# Designing a nanobody against a rosid HMA domain

This site asks a binder to cover exposed hydrophobic side chains while satisfying backbone polar groups along a β-strand, with charged residues close by. The target is an HMA domain-containing protein from rosids, possibly a single domain of it, and the binder is a nanobody (VHH). Every structure and binding outcome here is computed, and none comes from a measurement.

Target: MKQKIVIKVQMNCQKCRTKALKVVASANGVNFLGLEGDDKDKVVVIGDGMDAVKLINCLRKKVGHSDIISLGEVEAK

Starting nanobody: QVQLQESGGGSVQAGGSLRLSCVASGSTSSINQMDWYRQAPGKQRELVAGINSYGVTIYGDFVKGRFTISRDNAKNTVYLQMDSLKPEDTAVYYCAAWVSGESYRIYYYWGHGTQVTVSS

Modelled complex:
């Protein structure tokens, strides 16, 4: 089972979105990283053994206001 | 449907280099991320590298800067440049793609694999 974390991040430019993805890319256990939502303000992360608290704190420090809006388990086909 | 075809595998002596290619075909506009995985005999598949549609890359810890993933969107192709190869890099290397489907389903497509053999 992999974890799926969806984080809404206050970011309003492409450079900020790329920065958010790079923060996620540096975390342990990440297998997938992307953006969702009409405003591309939701970071989607899928991985194994990830520390969601550490991840959101890094996003808050380096990018902007961040809230976990979904945390669950997924199966990749 | 997405189909993935790897190429560029082969045999090389330790310290050498190889460049793997993976061409995607089919419904490629739905691909969110493309990856390289590897599997040595008796081991589980492990992530080597991934690159998403925004150009952001991830690497497995064992890579330690020796491999570089890149992409050519015009050709729907990803590459894995493998430098400073070691015998422990011997494995079948698989291309994989993350594809978003309806109802938040995520599909993961695998290529056929290409053998990389590194001799001492």
């Amino acid at each position: 089972m992999k974890q799926k974390i969806v984080i809404k991040v206050q970011m309003n430019c492409q450079k900020c979105r790329t920065k958010a993805l790079k923060v996620v890319a540096s975390a342990n256990g990440v297998n997938f990283l992307g953006l969702e939502g009409d405003d591309k303000d939701k970071v989607v992360v899928i991985g194994d053994g990830m520390d969601a608290v550490k991840l959101i704190n890094c996003l808050r420090k380096k990018v902007g206001h961040s809230d976990i809006i979904s945390l669950g388990e997924v199966e990749a086909k | 449907q997405v189909q993935l075809q790897e190429s560029g595998g082969g045999s090389v002596q330790a310290g050498g280099s190889l460049r793997l290619s993976c061409v995607a075909s089919g419904s490629t506009s739905s691909i969110n991320q493309m990856d390289w995985y590897r599997q040595a005999p008796g081991k589980q598949r492990e992530l080597v590298a991934g690159i998403n549609s925004y150009g952001v890359t991830i690497y497995g810890d064992f890579v330690k800067g020796r491999f570089t993933i890149s992409r050519d969107n015009a050709k729907n192709t990803v590459y894995l440049q493998m430098d400073s190869l070691k015998p422990e890099d011997t494995a079948v290397y698989y291309c994989a793609a993350w594809v978003s489907g309806e109802s938040y389903r995520i599909y993961y497509y695998w290529g056929h694999g290409t053998q990389v053999t590194v001799s001492s």

Numbering is sequential along each chain, with no antibody scheme applied. Replacements are always in the binder, and each mutant is built on and compared with the incumbent, the best design so far.

## 1. Tyr108Gln

Tyr108, in CDR3, grazes target Lys77. Given Tyr108Gln, the mutant is expected to surpass the starting design in binding, and it becomes the incumbent. Glutamine grazes the same lysine, so the contacts leave the gain unexplained.

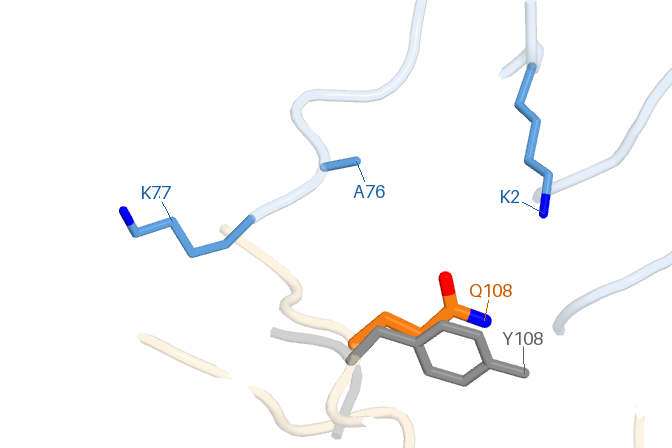
Tyr108Gln near target Lys2, Ala76 and Lys77, with the old side chain gray, the new one orange and target residues blue. These views use one predicted model apiece and draw its polar contacts as dashes; the text counts only contacts that most of the models share.

## 2. Val56Thr + Ile58Leu + Arg105Ser

In CDR2, Val56 rests against target Leu21 and Lys22, and Ile58 against target Ala25, Val30, Asn31 and Leu33. Arg105 has no stable partner in the incumbent. Adding these replacements should make predicted binding weaker. Thr56 keeps only target Leu21, Leu58 keeps only target Leu33, and Ser105 stays free. Thinner CDR2 packing probably outweighs a new contact between Gln108 and target Ala76.

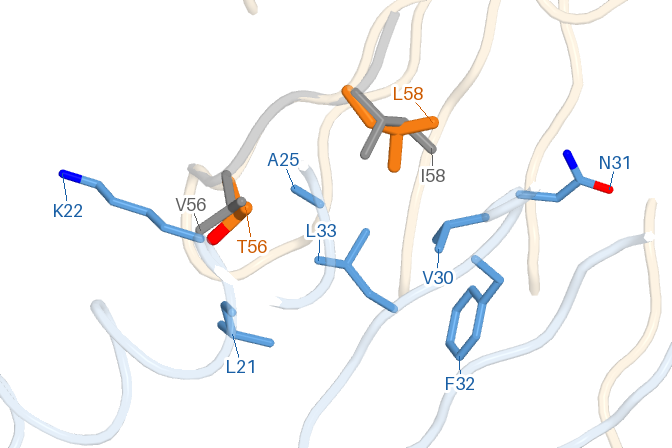
Ile58Leu and Val56Thr with target Leu21, Lys22, Ala25 and Val30 to Leu33.

## 3. Ile58Arg

Ile58 spans a largely nonpolar patch between target Ala25 and Leu33. There is reason to expect that Ile58Arg makes binding much weaker. The mutant yields no reliable bound structure, plausibly because a long, charged side chain fits this patch poorly.

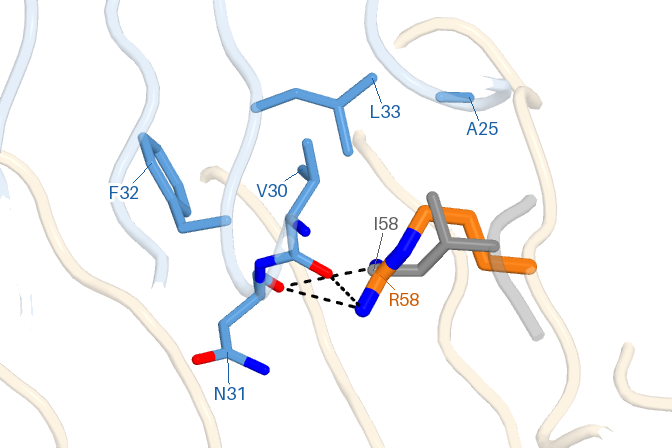
Ile58Arg with target Ala25 and Val30 to Leu33.

## 4. Thr57Pro + Arg105Lys + Ile106Met

Thr57 brushes target Ala25, Arg105 is free, and Ile106 lies against target Phe32. This mutant is predicted to bind far less avidly than the incumbent. Pro57 still brushes the alanine, Lys105 grazes target Lys4 and Glu75, and Met106 reaches target Ile46 as well as Phe32. These contacts do not explain the drop, though proline might strain the CDR2 backbone.

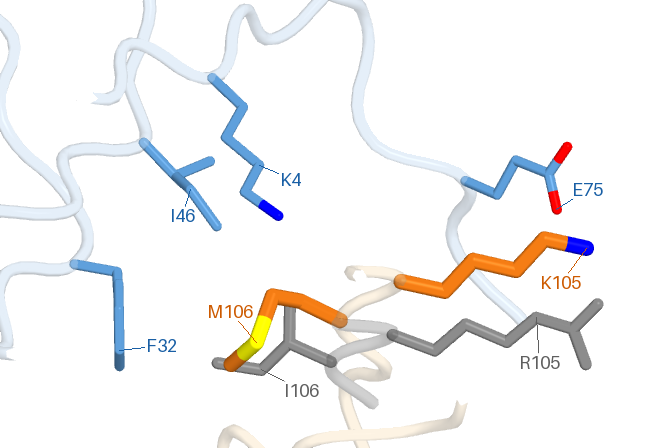
Ile106Met and Arg105Lys with target Lys4, Phe32, Ile46 and Glu75.

## 5. Asn52Ala

Asn52, in CDR2, hydrogen-bonds to the backbone of target Leu33. Given Asn52Ala, the mutant is expected to roughly equal the incumbent in binding, and Asn52 stays. Alanine makes nonpolar contact with that leucine, Tyr54 gains target Arg17 and Thr18, and Ile58 loses target Val30. The new packing may offset the missing bond.

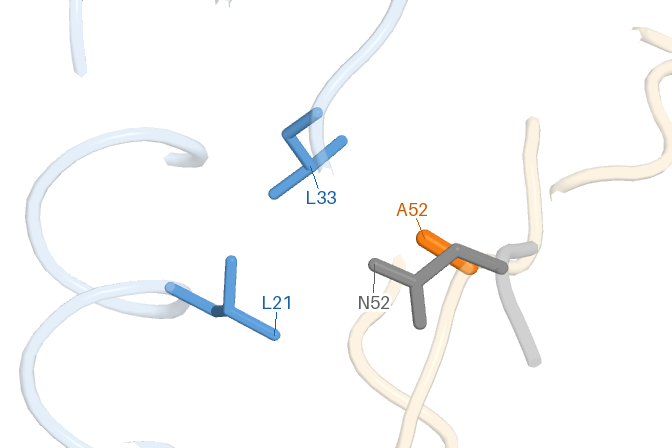
Asn52Ala with target Leu21 and Leu33.

## 6. Asn52Tyr + Ile106Asp + Tyr107Glu

Asn52 bonds to target Leu33, while Ile106 and Tyr107 lean on target Phe32 and Lys77 respectively. Adding these replacements should make modelled binding much weaker. No dependable complex emerges. Crowding at position 52 or a carboxylate beside the target's phenyl ring could be responsible, but the effects cannot be separated.

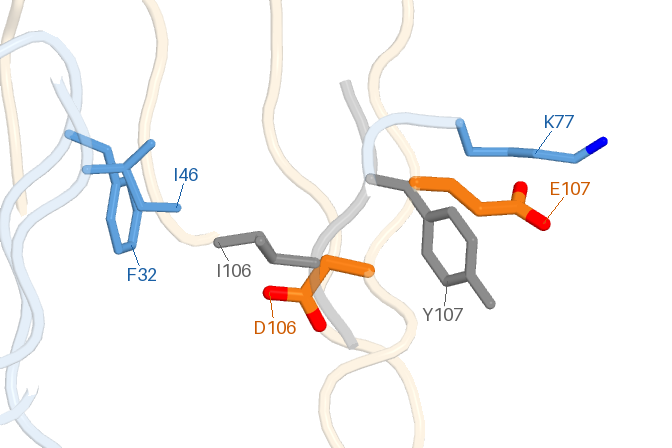
Ile106Asp and Tyr107Glu, overlaid on the earlier design's pose, with target Phe32, Ile46 and Lys77.

## 7. Asn32Leu + Ser103Gly + Gln108Glu

Asn32, in CDR1, contacts target Phe32, Ser103 has no lasting partner, and Gln108 grazes target Lys77. There is reason to expect that this set makes binding neither stronger nor weaker, so the incumbent stays. Leu32 keeps the phenylalanine contact and Gly103 remains free. Glu108 only skims target Ala76 and Lys77, apparently without a salt bridge.

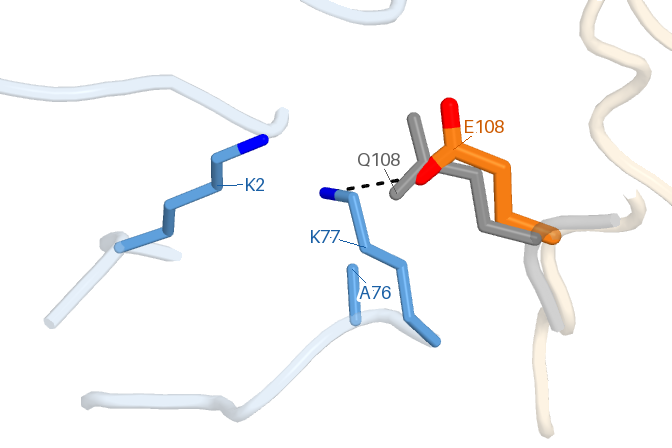
Gln108Glu with target Lys2, Ala76 and Lys77.

## 8. Asn52Tyr + Tyr54Pro + Tyr104Asp

Asn52 bonds to target Leu33, Tyr54 covers target Leu21 and Leu35, and the Tyr104 backbone hydrogen-bonds to target Lys4. This mutant is predicted to bind far less avidly than the incumbent. Tyr52 lies against target Leu21, Leu33 and Gly34, but Pro54 holds no steady contact and Val56 loses target Lys22. Asp104 sits near target Glu36, so charge repulsion may compound the lost packing.

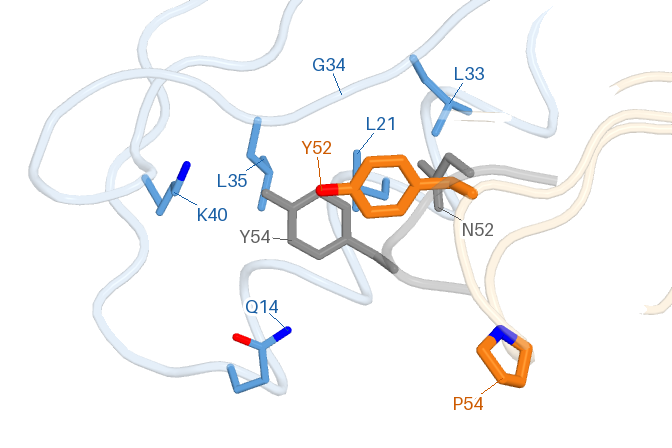
Asn52Tyr and Tyr54Pro with target Leu21, Leu33, Gly34 and Leu35.

## 9. Asn52Met

Asn52 sits against the target strand, bonded to its backbone at Leu33. Given Asn52Met, the mutant is expected to fall far short of the incumbent in binding. Its placement on the target is uncertain. Since alanine is tolerated and both Tyr52 mutants fare badly, size probably matters more here than the hydrogen bond.

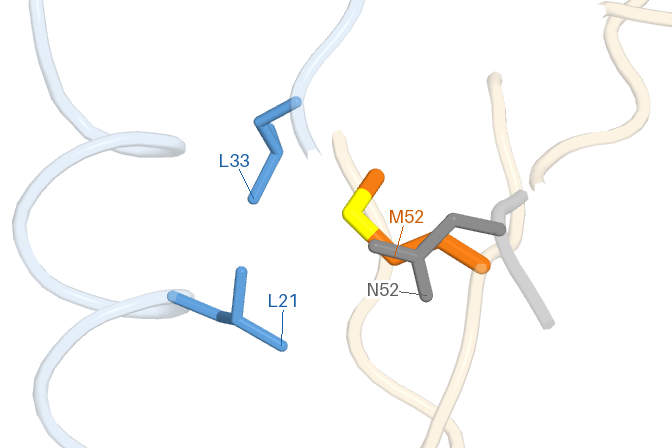
Asn52Met with target Leu21 and Leu33.

## 10. Asn32Leu + Met34Leu + Ile58Phe

Asn32 touches target Phe32, Met34 has no regular target contact, and Ile58 fills the patch between target Ala25 and Leu33. Adding these replacements should make predicted binding much weaker. Leu32 and Leu34 leave their contacts unchanged, while Phe58 keeps target Val30, Asn31 and Leu33 but loses Ala25. The ring may fit poorly, although an internal effect of Leu34 is also possible.

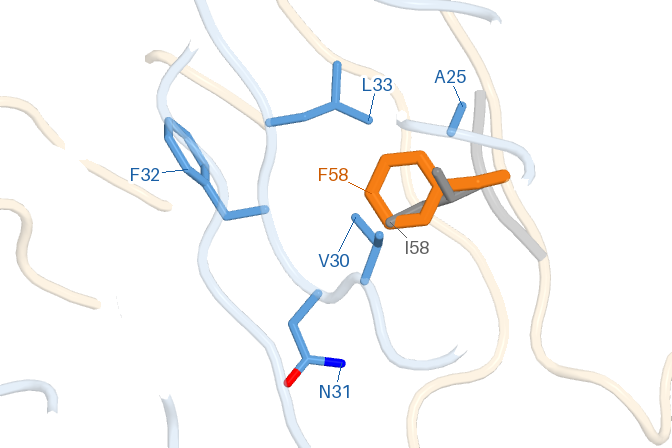
Ile58Phe with target Ala25 and Val30 to Leu33.

## 11. Val56Ser

Val56 nestles against Leu21 and Lys22 on the target helix. There is reason to expect that Val56Ser makes binding much weaker. The model finds no convincing docked arrangement. Small, polar serine presumably cannot replace valine's nonpolar surface, which agrees with the reduced contact of threonine.

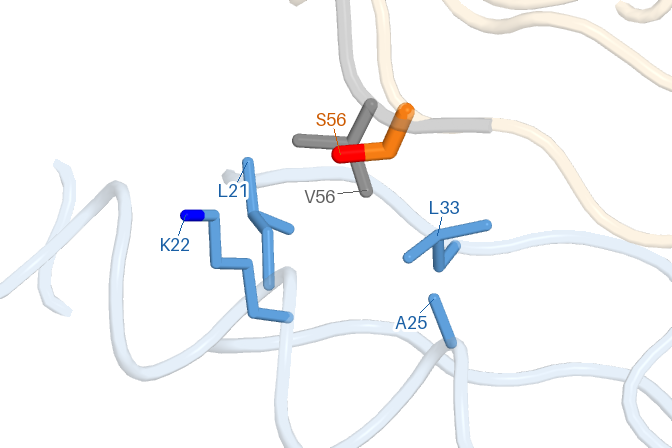
Val56Ser with target Leu21, Lys22, Ala25 and Leu33.

## 12. Ile106Gly

Ile106 lies against target Phe32. The Ile106Gly mutant is predicted to bind less avidly than the incumbent. Glycine only brushes target Glu75 and Lys77, while Tyr104 moves onto target Phe32, Val44 and Ile46. The tyrosine seems to compensate only partly for the missing side chain.

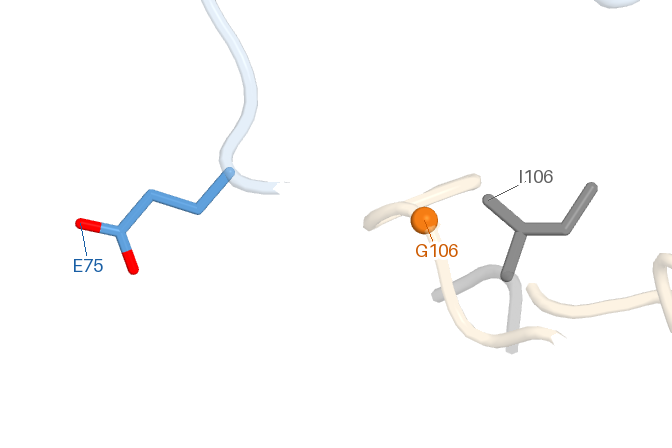
Ile106Gly near target Glu75, with the old binder overlaid on the new pose.

## 13. Tyr54Phe + Ser100Gly + Gly101Ser

Tyr54 covers target Leu21 and Leu35, while Ser100 and Gly101 have no steady partners. Given these replacements, the mutant is expected to bind about as well as the incumbent, which is retained. Phe54 covers both leucines, suggesting that the hydroxyl is dispensable. Positions 100 and 101 stay free, and Ser103 gains a hydrogen bond to target Glu36.

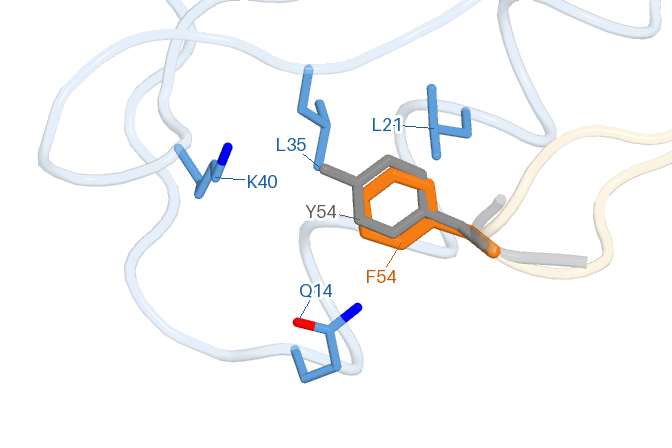
Tyr54Phe with target Gln14, Leu21, Leu35 and Lys40.

## 14. Val56Tyr + Tyr104His + Arg105Lys

Val56 meets target Leu21 and Lys22, the Tyr104 backbone bonds to target Lys4, and Arg105 is free. Adding these replacements should make computed binding much weaker. No trustworthy complex is predicted. Tyrosine may be too bulky against the helix, but the CDR3 replacements could also contribute.

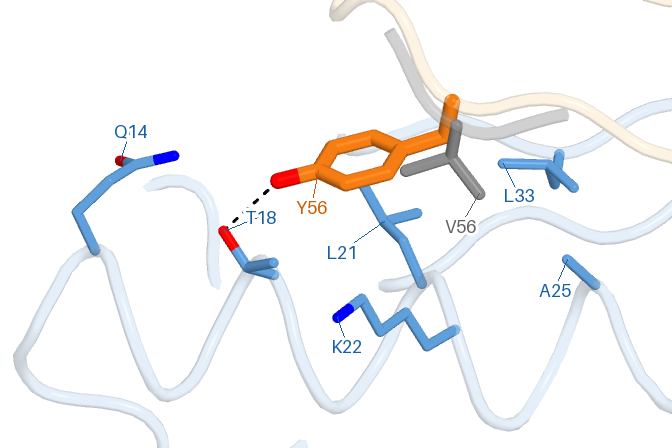
Val56Tyr with target Thr18, Leu21, Lys22, Ala25 and Leu33.

## 15. Asp35Asn

Asp35, in CDR1, makes only slight contact with target Asn31. There is reason to expect that Asp35Asn makes binding stronger, and this mutant becomes the incumbent. Asn35 hydrogen-bonds to the backbone of target Asn31, and binder Tyr37 also bonds to that residue. The amide probably helps by supplying a donor and removing a charge while keeping the same size.

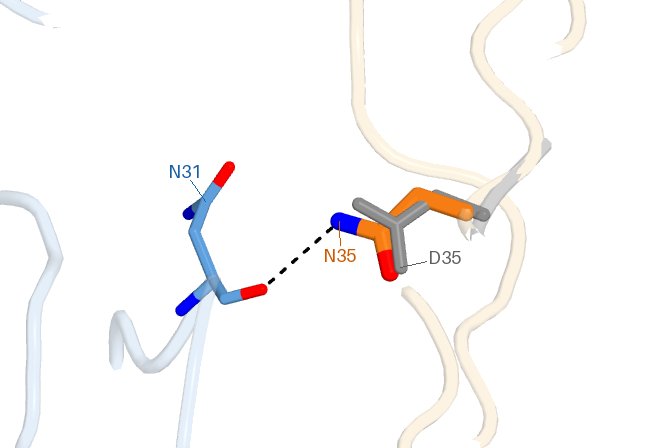
Asp35Asn with target Asn31.

## 16. Asn32Leu + Gly101Ser + Ile106His

Asn32 and Ile106 both contact target Phe32, and Gly101 is free. This mutant is predicted to bind more avidly than the incumbent, and takes its place. Leu32 stays on the phenylalanine and Ser101 remains unengaged. His106 lies against target Phe32 and Ile46 and hydrogen-bonds to target Glu36. Trp98 gains a bond to the backbone of target Asn31, while Tyr37 loses its bond. A polar ring plausibly suits this boundary between nonpolar and acidic surface, but no mutant isolates its contribution.

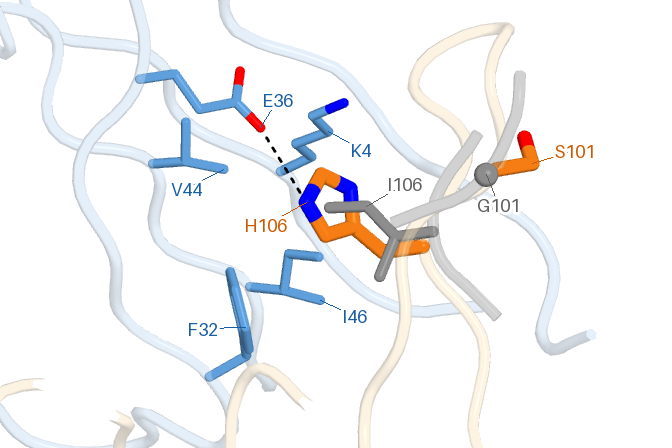
Ile106His and Gly101Ser with target Lys4, Phe32, Glu36, Val44 and Ile46.

## 17. Asn35Gln + Tyr54Leu + Arg105Trp

Asn35 bonds to target Asn31, Tyr54 covers target Leu21 and Leu35, and Arg105 is free. Given these replacements, the mutant is expected to fall far short of the incumbent in binding. Leu54 keeps both leucines, Trp105 reaches target Val74 and Glu75, and Asn52 and Val56 settle against target Leu33. However, Gln35 merely grazes target Asn31, and the Trp98 and His106 hydrogen bonds disappear. The extra packing apparently cannot make up for these polar losses.

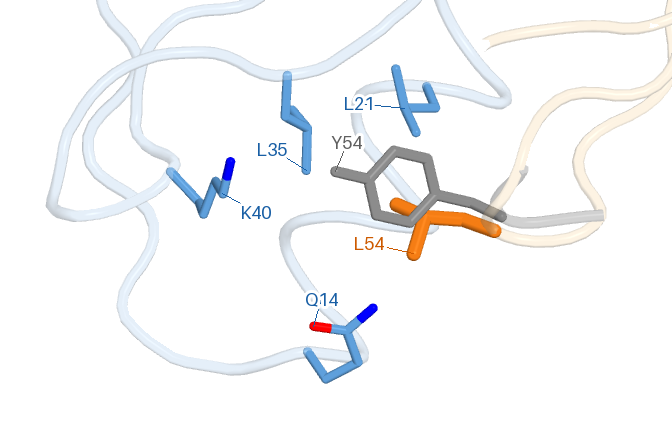
Tyr54Leu with target Gln14, Leu21, Leu35 and Lys40.

## 18. Leu32Tyr

Leu32 rests on target Phe32. Adding Leu32Tyr should make predicted binding weaker. Tyrosine keeps that contact and Tyr37 regains its bond to target Asn31, but the Tyr104 backbone loses its bond to target Lys4. The larger ring may displace CDR3.

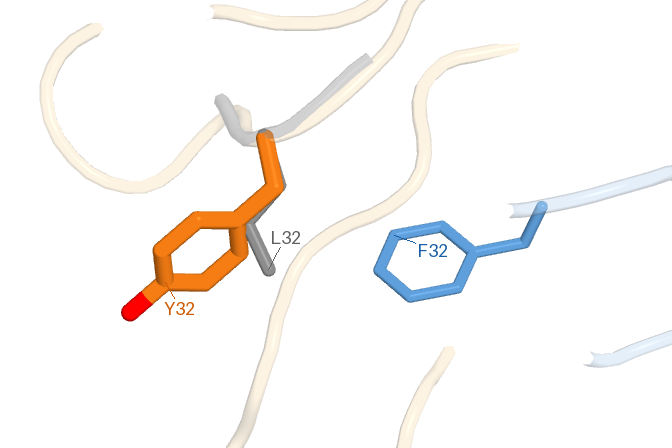
Leu32Tyr with target Phe32.

## What this target wants

The best design is mutant 16, carrying Asn32Leu + Asp35Asn + Gly101Ser + Ile106His + Tyr108Gln. It is predicted to bind far better than the start, with a confidently modelled interface.

Final nanobody: QVQLQESGGGSVQAGGSLRLSCVASGSTSSILQMNWYRQAPGKQRELVAGINSYGVTIYGDFVKGRFTISRDNAKNTVYLQMDSLKPEDTAVYYCAAWVSSESYRHYQYWGHGTQVTVSS

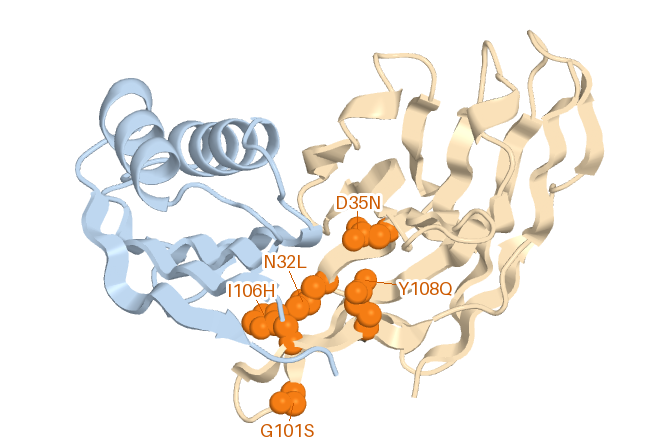
The final complex, with the target pale blue, the binder pale orange and side chains that differ from the start as orange spheres.

The predictions favor hydrogen bonds to the target backbone at Asn31 and Leu33, supplied by binder Gln33, Asn35, Asn52 and Trp98. Position 35 does best with a short, neutral amide, and position 52 needs to stay small.

They also favor closely fitted nonpolar packing. Binder Val56 and Ile58 provide branched aliphatic side chains against the target helix and neighboring strand, and an aromatic ring at position 54 covers target Leu21 and Leu35. Binder Leu32, Gln33, Trp98 and His106 surround target Phe32, with the histidine also bonding to target Glu36. At the rim, the Tyr104 backbone bonds to target Lys4, while Tyr107 and the Gln108 backbone engage target Lys77.

The predictions argue against large side chains at binder position 52, serine at 56, arginine at 58, glycine at 106 and tyrosine at 32. Prolines in CDR2, aromatics at 56 or 58 and aspartate at 104 or 106 are also suspect, though they appear only alongside other replacements.